# Mutating a minibinder against a thioredoxin family protein

The target, a thioredoxin family protein from Nitrobacteraceae: MSNLFSKVVLAAGLLLVSSIAQAAQPFSADGFQAAQRANKSILVDVTAPWCPTCKAQRPVIAALEKSNPQLVVMEIDFDTSKDLLRKFGVQTQSTLIVYKGDKEVGRSTGVTDATAVSNMVKKAL

The starting 64-residue minibinder: LIYYIIKILIEIIRYNVKQGNKKAADEAIDEANKNLKILAKDLGDEKSAEELQKEVMKIVHENQ

Here is the predicted structure of the unmutated complex.
Amino acid sequence: MSNLFSKVVLAAGLLLVSSIAQAAQPFSADGFQAAQRANKSILVDVTAPWCPTCKAQRPVIAALEKSNPQLVVMEIDFDTSKDLLRKFGVQTQSTLIVYKGDKEVGRSTGVTDATAVSNMVKKAL
Amino acid sequence: LIYYIIKILIEIIRYNVKQGNKKAADEAIDEANKNLKILAKDLGDEKSAEELQKEVMKIVHENQ
């Protein structure tokens, strides 16, 4: 009973960690490498604000983030990130690349179907 | 006008992919993407841009 406040603080701390699984973050090499070293499930989203197929993908990706707080989502801006596009071998917007740690487990281009995107991401979960 | 420019670029992409000219195909893809941005963003024709974007993506997917 004397440690009840300590247990509440730990529970509150765990809840705060859970809320870190928020909206997608900008891609960074350091962040990507750190997520890979931690054997995280990673979705790399190569996107552009003007891109119609990207707009169709956004609600699907958001739902996956909400349902899978462990999933790290990183956005690459297609219009400004030519070196990253070359390194990932990406030629078009709406390309999704899924990693588990340092292993690429799937990629797709132009796929907007929620089931297809979800099934690909699940390979890393 | 932009629509037909992109259609021409798609045929240039298709030709160079078939010939194995990766550099020329990549350059034509880059040019197609620039024009797709103009069509979708500046001209507001997102439906045409989506249609043409899918054509480019189909060629890219079939080749790699």

The site spans the target's W50, C51, P52, T53 and K55, its F78 and D79, and the stretches Q91–S94 and S108–V111. The binder meets it with helices 2 and 3. All structures and binding changes here are computational predictions, not observations.

Each candidate is compared with the working design, the best so far. Mutations always refer to the binder.

## I29Q, E50I and K54Y

What follows from mutating both contact helices together? The candidate is predicted to bind worse and has no reliable pose. Binder I29 previously rests against target Q91 and E50 against target P52, while K54 grazes target T53. No single mutation can be blamed.

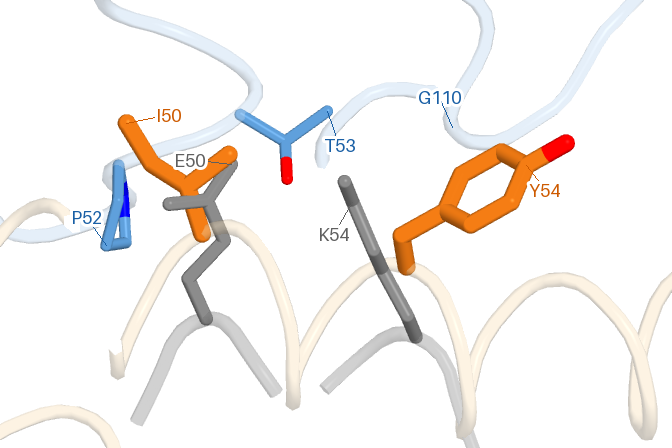
E50I and K54Y near target P52, T53 and G110, with old side chains gray, new ones orange and target residues blue. These views use one predicted model apiece and draw its polar contacts as dashes; only those that persist from model to model count as bonds in the text.

## L36Y, A49L and K54I

How do these hydrophobic side chains fare? They bring a predicted loss, with placement uncertain. Binder L36 lies against target W50, and A49 only brushes target P52. Enlarging either could crowd the interface, though K54I may also contribute.

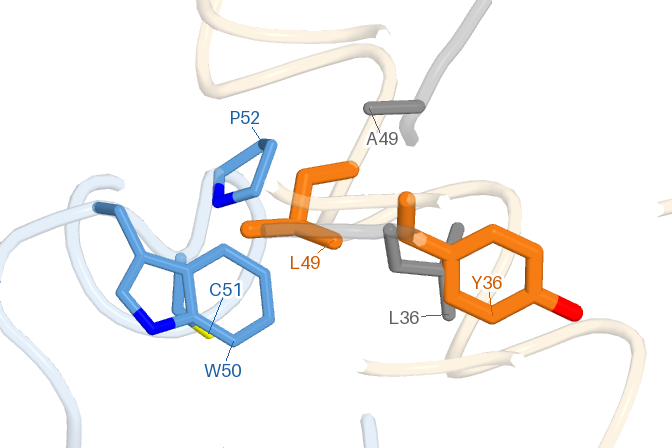
L36Y and A49L, overlaid on the earlier pose, near target W50, C51 and P52.

## D26N and K37L

What if two charges on helix 2 go? The pair is predicted to be deleterious, and no dependable pose emerges. Binder D26 hydrogen-bonds to target Q91, while K37 lies against target W50 and forms a salt bridge with D79. Leucine cannot make that bridge, a plausible cost.

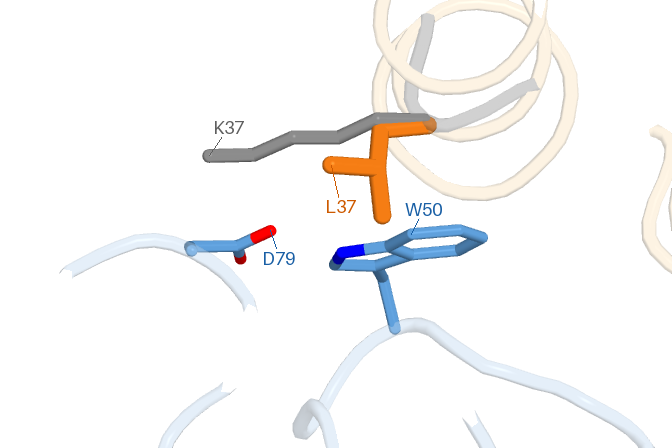
K37L, overlaid on the earlier pose, beside target W50 and D79.

## H61Q

What does glutamine do near the end of helix 3? It is predicted to bind better. The histidine has no lasting target contact, whereas glutamine leans on target T109 and hydrogen-bonds to its backbone, probably anchoring the helix end. Binder M57 also gains contact with target Q93 and S94. H61Q enters the working design.

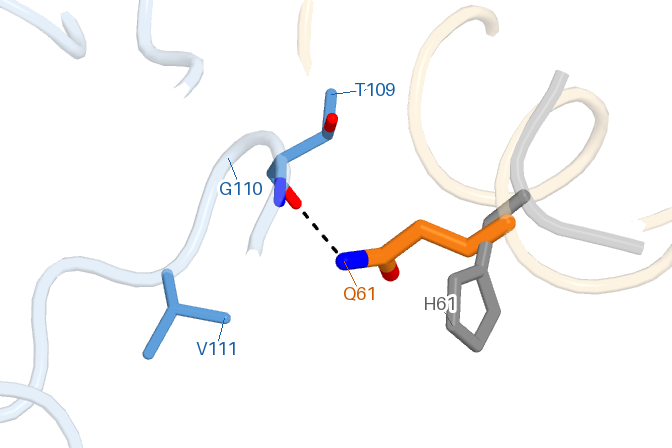
H61Q beside target T109, G110 and V111.

## E50H and Q53H

How does helix 3 take two histidines? The result is a predicted loss, without a trustworthy pose. Binder E50 touches target P52, and Q53 hydrogen-bonds to target Q93 and to T53, including its backbone. A rigid ring may not reproduce that network.

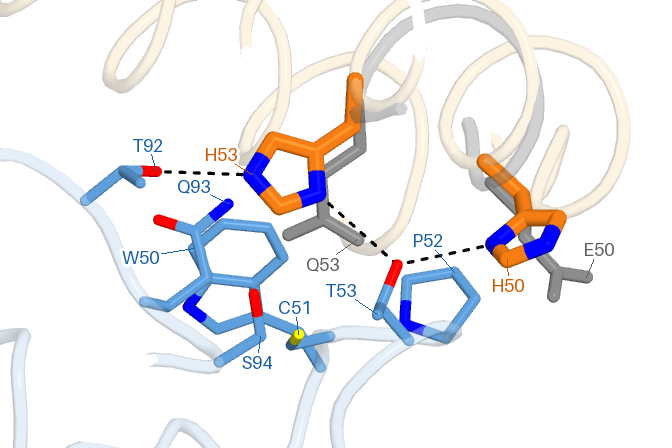
Q53H and E50H near target W50–T53 and T92–S94.

## L36T, K37N and K41L

What happens when three positions along helix 2 change? The candidate is predicted to bind far worse, and its position is unresolved. All three original residues touch target W50, binder K41 only lightly. Shorter side chains at 36 and 37 may uncover the tryptophan, and asparagine cannot form the salt bridge to target D79.

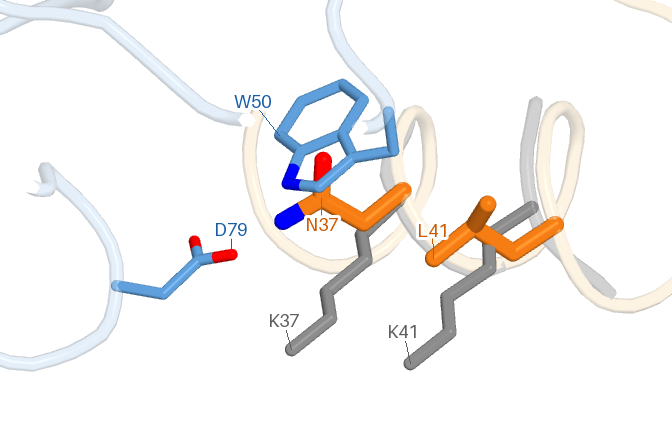
K37N and K41L, overlaid on the earlier pose, near target W50 and D79.

## K37A and Q53V

Can small nonpolar residues replace long polar ones? A large loss is predicted, with no clear pose. Alanine lacks the charge that pairs binder K37 with target D79, and valine's side chain cannot hydrogen-bond to target T53 or Q93. Each helix probably loses an anchor.

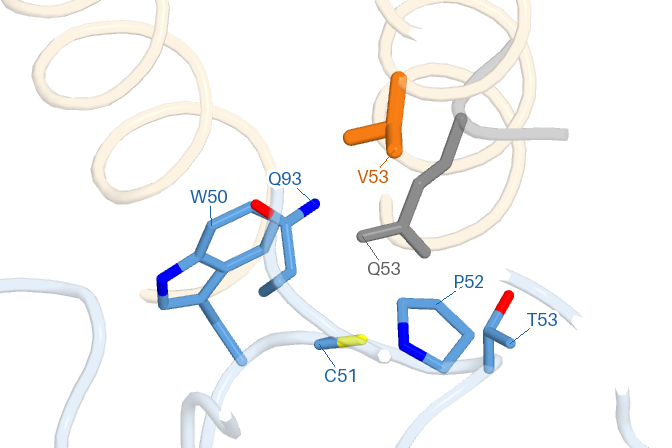
Q53V near target W50–T53 and Q93.

## L36Y and E50H

Do rings suit these two positions? Together they are predicted to be strongly deleterious, leaving the pose uncertain. The original side chains lie against target W50 and P52, respectively, and rings may fit those surfaces poorly.

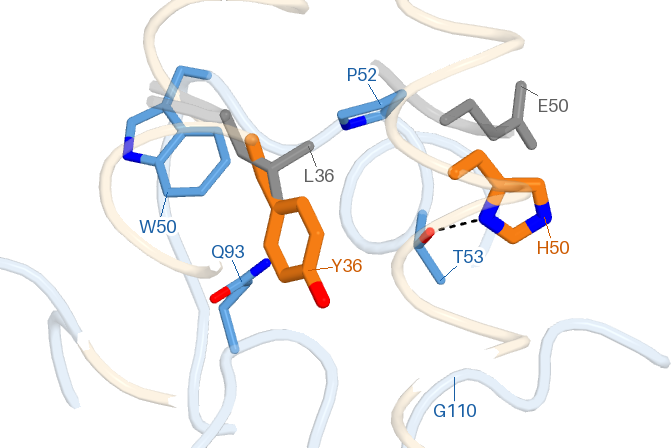
E50H and L36Y near target W50, P52, T53, Q93 and G110.

## I29T and L36F

What about threonine at 29 with phenylalanine at 36? This candidate is predicted to bind much worse and cannot be placed reliably. Binder I29 now only skims target Q91, so disturbed packing between position 36 and target W50 is the likelier, though unisolated, cause.

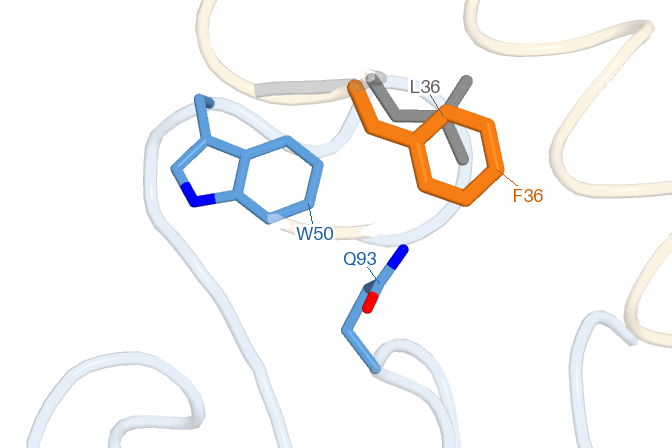
L36F beside target W50 and Q93.

## N33D

Can an acid stand in for an amide on helix 2? The mutation is predicted to be deleterious. Binder N33 touches target F78 and hydrogen-bonds to Q93 and the Q91 backbone. Aspartate bonds to target T92 and Q93 but gives up the F78 and Q91 contacts, plausibly because it has no amide hydrogen to donate. Binder D26 gains packing with target Q91, while helix 3 loses some with T53 and Q93.

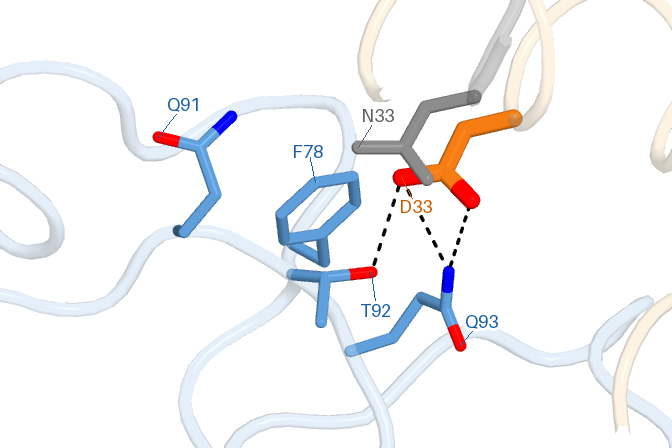
N33D among target F78, Q91, T92 and Q93.

## Q53M

Is a nonpolar side chain of similar length enough here? Methionine is predicted to bind worse, with no settled pose. It lacks the amide that bonds to target T53 and Q93, suggesting that this position needs more than bulk.

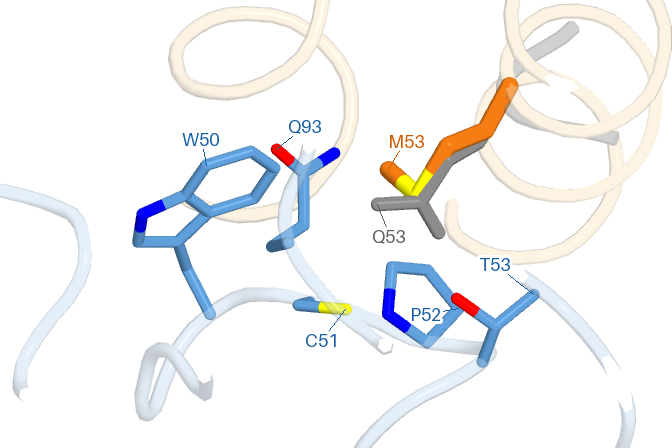
Q53M near target W50–T53 and Q93.

## E51K and Q61L

What comes of a charge reversal plus a leucine on helix 3? The pair gives a predicted gain, which the contacts do not explain. Position 51 makes no persistent target contact either way, and L61 only grazes target T109, losing the backbone hydrogen bond. Binder M57 also lets go of target Q93 and S94. Both mutations are carried forward.

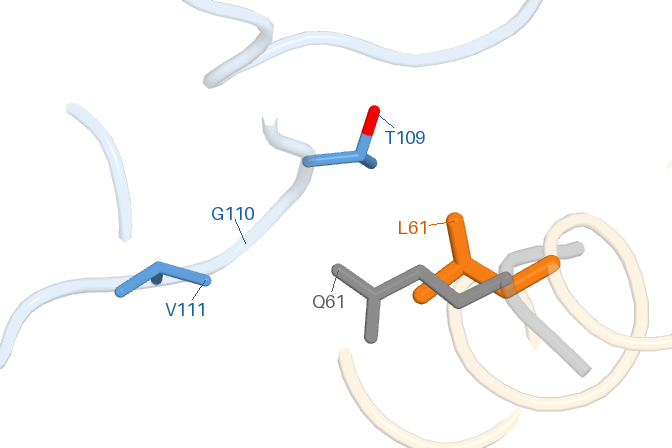
Q61L beside target T109, G110 and V111.

## Q53H

How does histidine at 53 fare alone? It is predicted to bind far worse, and the pose is unreliable. Histidine can hydrogen-bond, but apparently not with the geometry by which glutamine links target T53 and Q93.

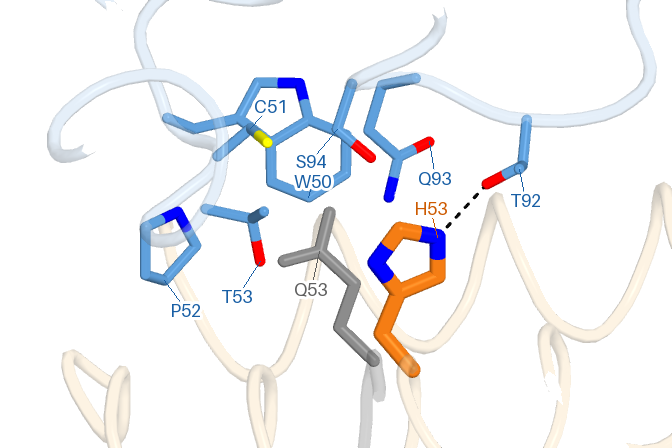
Q53H near target W50–T53 and T92–S94.

## E50R and Q53K

Does this stretch of helix 3 suit positive charges? The predicted loss is large, with no credible placement. Lysine's side chain donates hydrogen bonds but cannot accept them, so it may not replace glutamine at target T53 and Q93. Arginine, replacing the contact with target P52, could also be repelled by target K55.

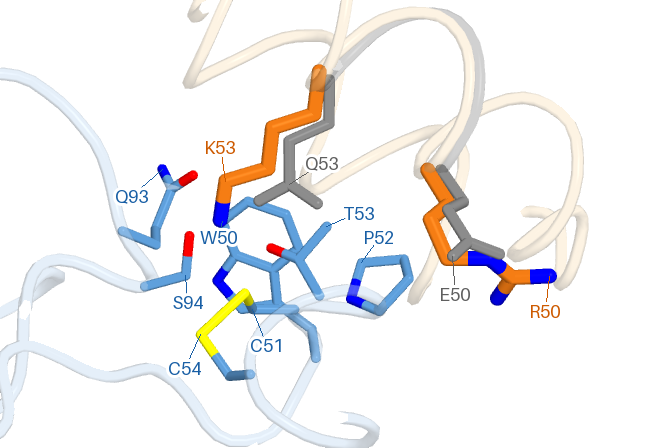
Q53K and E50R, overlaid on the earlier pose, near target W50–C54, Q93 and S94.

## L36E, K41E and L61E

What do three glutamates do? They are predicted to be highly deleterious, and the binder's position is unclear. Binder K41 and L61 only brush target W50 and T109, respectively. The likeliest cost is replacing L36's hydrophobic contact with target W50 by a charge.

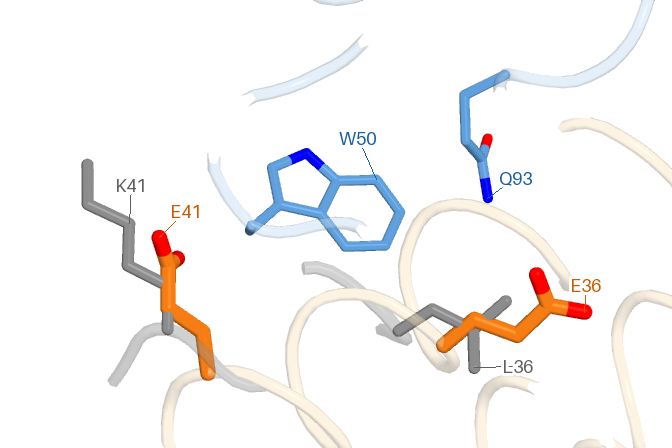
L36E and K41E near target W50 and Q93.

## L36A

What does shortening this leucine do on its own? It produces a large predicted loss and no firm pose. Alanine's methyl group probably cannot cover target W50 as leucine does.

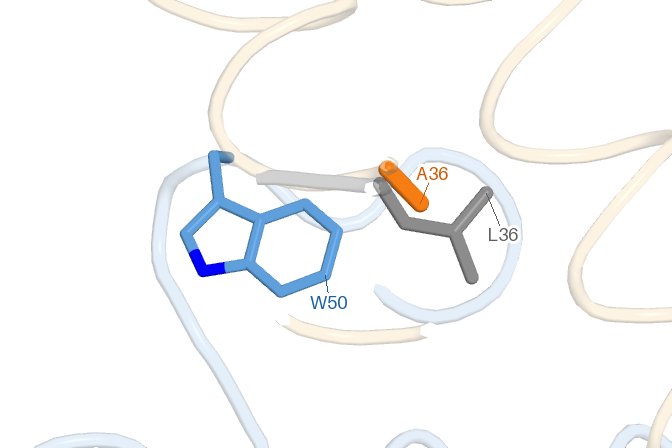
L36A, overlaid on the earlier pose, beside target W50.

## E50L, M57Q and L61Q

What if polar and nonpolar character are redistributed along helix 3? The candidate is predicted to bind far better. Binder L50 keeps the contact with target P52 and extends it to T53. Q57 retains methionine's packing against target T53, T92, T109 and G110, adding hydrogen bonds to T53, T92 and the Q93 backbone. Q61 restores the bond to the target T109 backbone.

On helix 2, A40 now meets target W50 and P52, and N33 switches its bond from target Q93 to T92. Binder K54 leaves target T53. Leucine plausibly suits the nonpolar proline ring, and the amides suit the threonines and exposed backbone, but the credit cannot be divided. All three mutations join the working design.

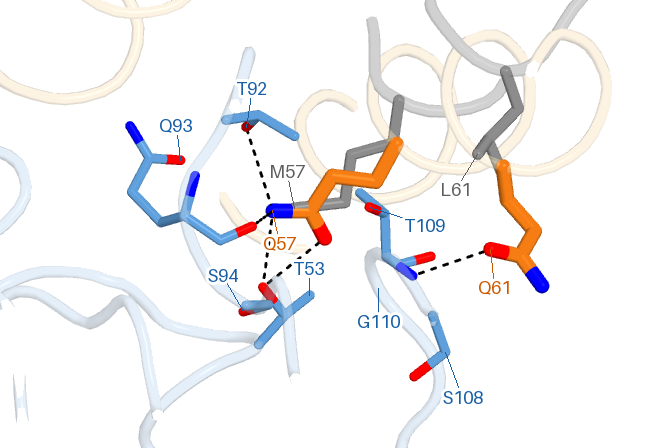
M57Q and L61Q near target T53, T92–S94 and S108–G110.

## L50K and Q57M

How does lysine at 50 combine with methionine at 57? The combination is predicted to bind much worse. Binder K50 still touches target P52 but no longer T53. M57 packs widely, yet makes none of glutamine's hydrogen bonds. Binder A40 loses target W50, V60 loses target T92, and N33 bonds to target Q93 again. With Q61 still present, the result suggests that L50, Q57 or both matter greatly.

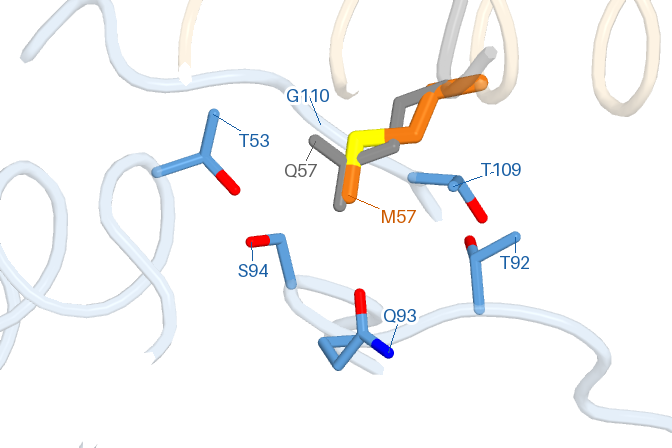
Q57M among target T53, T92–S94, T109 and G110.

## L36Y

What does tyrosine at 36 do by itself? It is predicted to be strongly deleterious, with no dependable pose. Since alanine also fares badly alone, the space beside target W50 seems to select for leucine's size and shape.

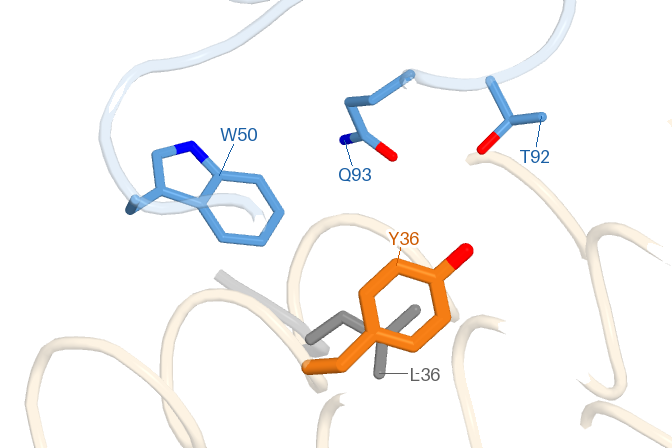
L36Y near target W50, T92 and Q93.

## What this target wants

The best design carries E50L, E51K, M57Q and H61Q. It is predicted to bind far better than the start, with a confidently modelled interface.

Its sequence: LIYYIIKILIEIIRYNVKQGNKKAADEAIDEANKNLKILAKDLGDEKSALKLQKEVQKIVQENQ

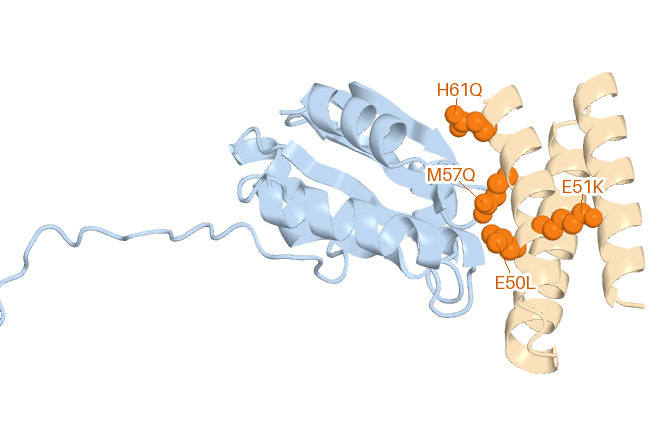
The final complex, with the target pale blue, the binder pale orange and side chains that differ from the start as orange spheres.

On helix 2, the predictions favor leucine at 36 against target W50, flanked by A40 and K41, and lysine at 37 to pair with target D79. They favor asparagine at 33, touching target F78 and bonding to T92 and the Q91 backbone. Binder D26 and I29 also meet target Q91, though neither is tested alone.

On helix 3, they favor glutamine at 53, linking target T53 and Q93. Leucine at 50 against target P52 and T53 is favored together with glutamines at 57 and 61, which bond to target T53, T92 and the Q93 and T109 backbones. Position 61 also tolerates leucine alongside E51K. Binder E46 pairs with target K55, and V60 adds nonpolar packing.

The predictions disfavor shrinking or enlarging L36, placing an acid at 33 and replacing Q53. Combinations that remove the charge at 37, or put histidine or a basic residue at 50, also score as predicted losses and are best avoided.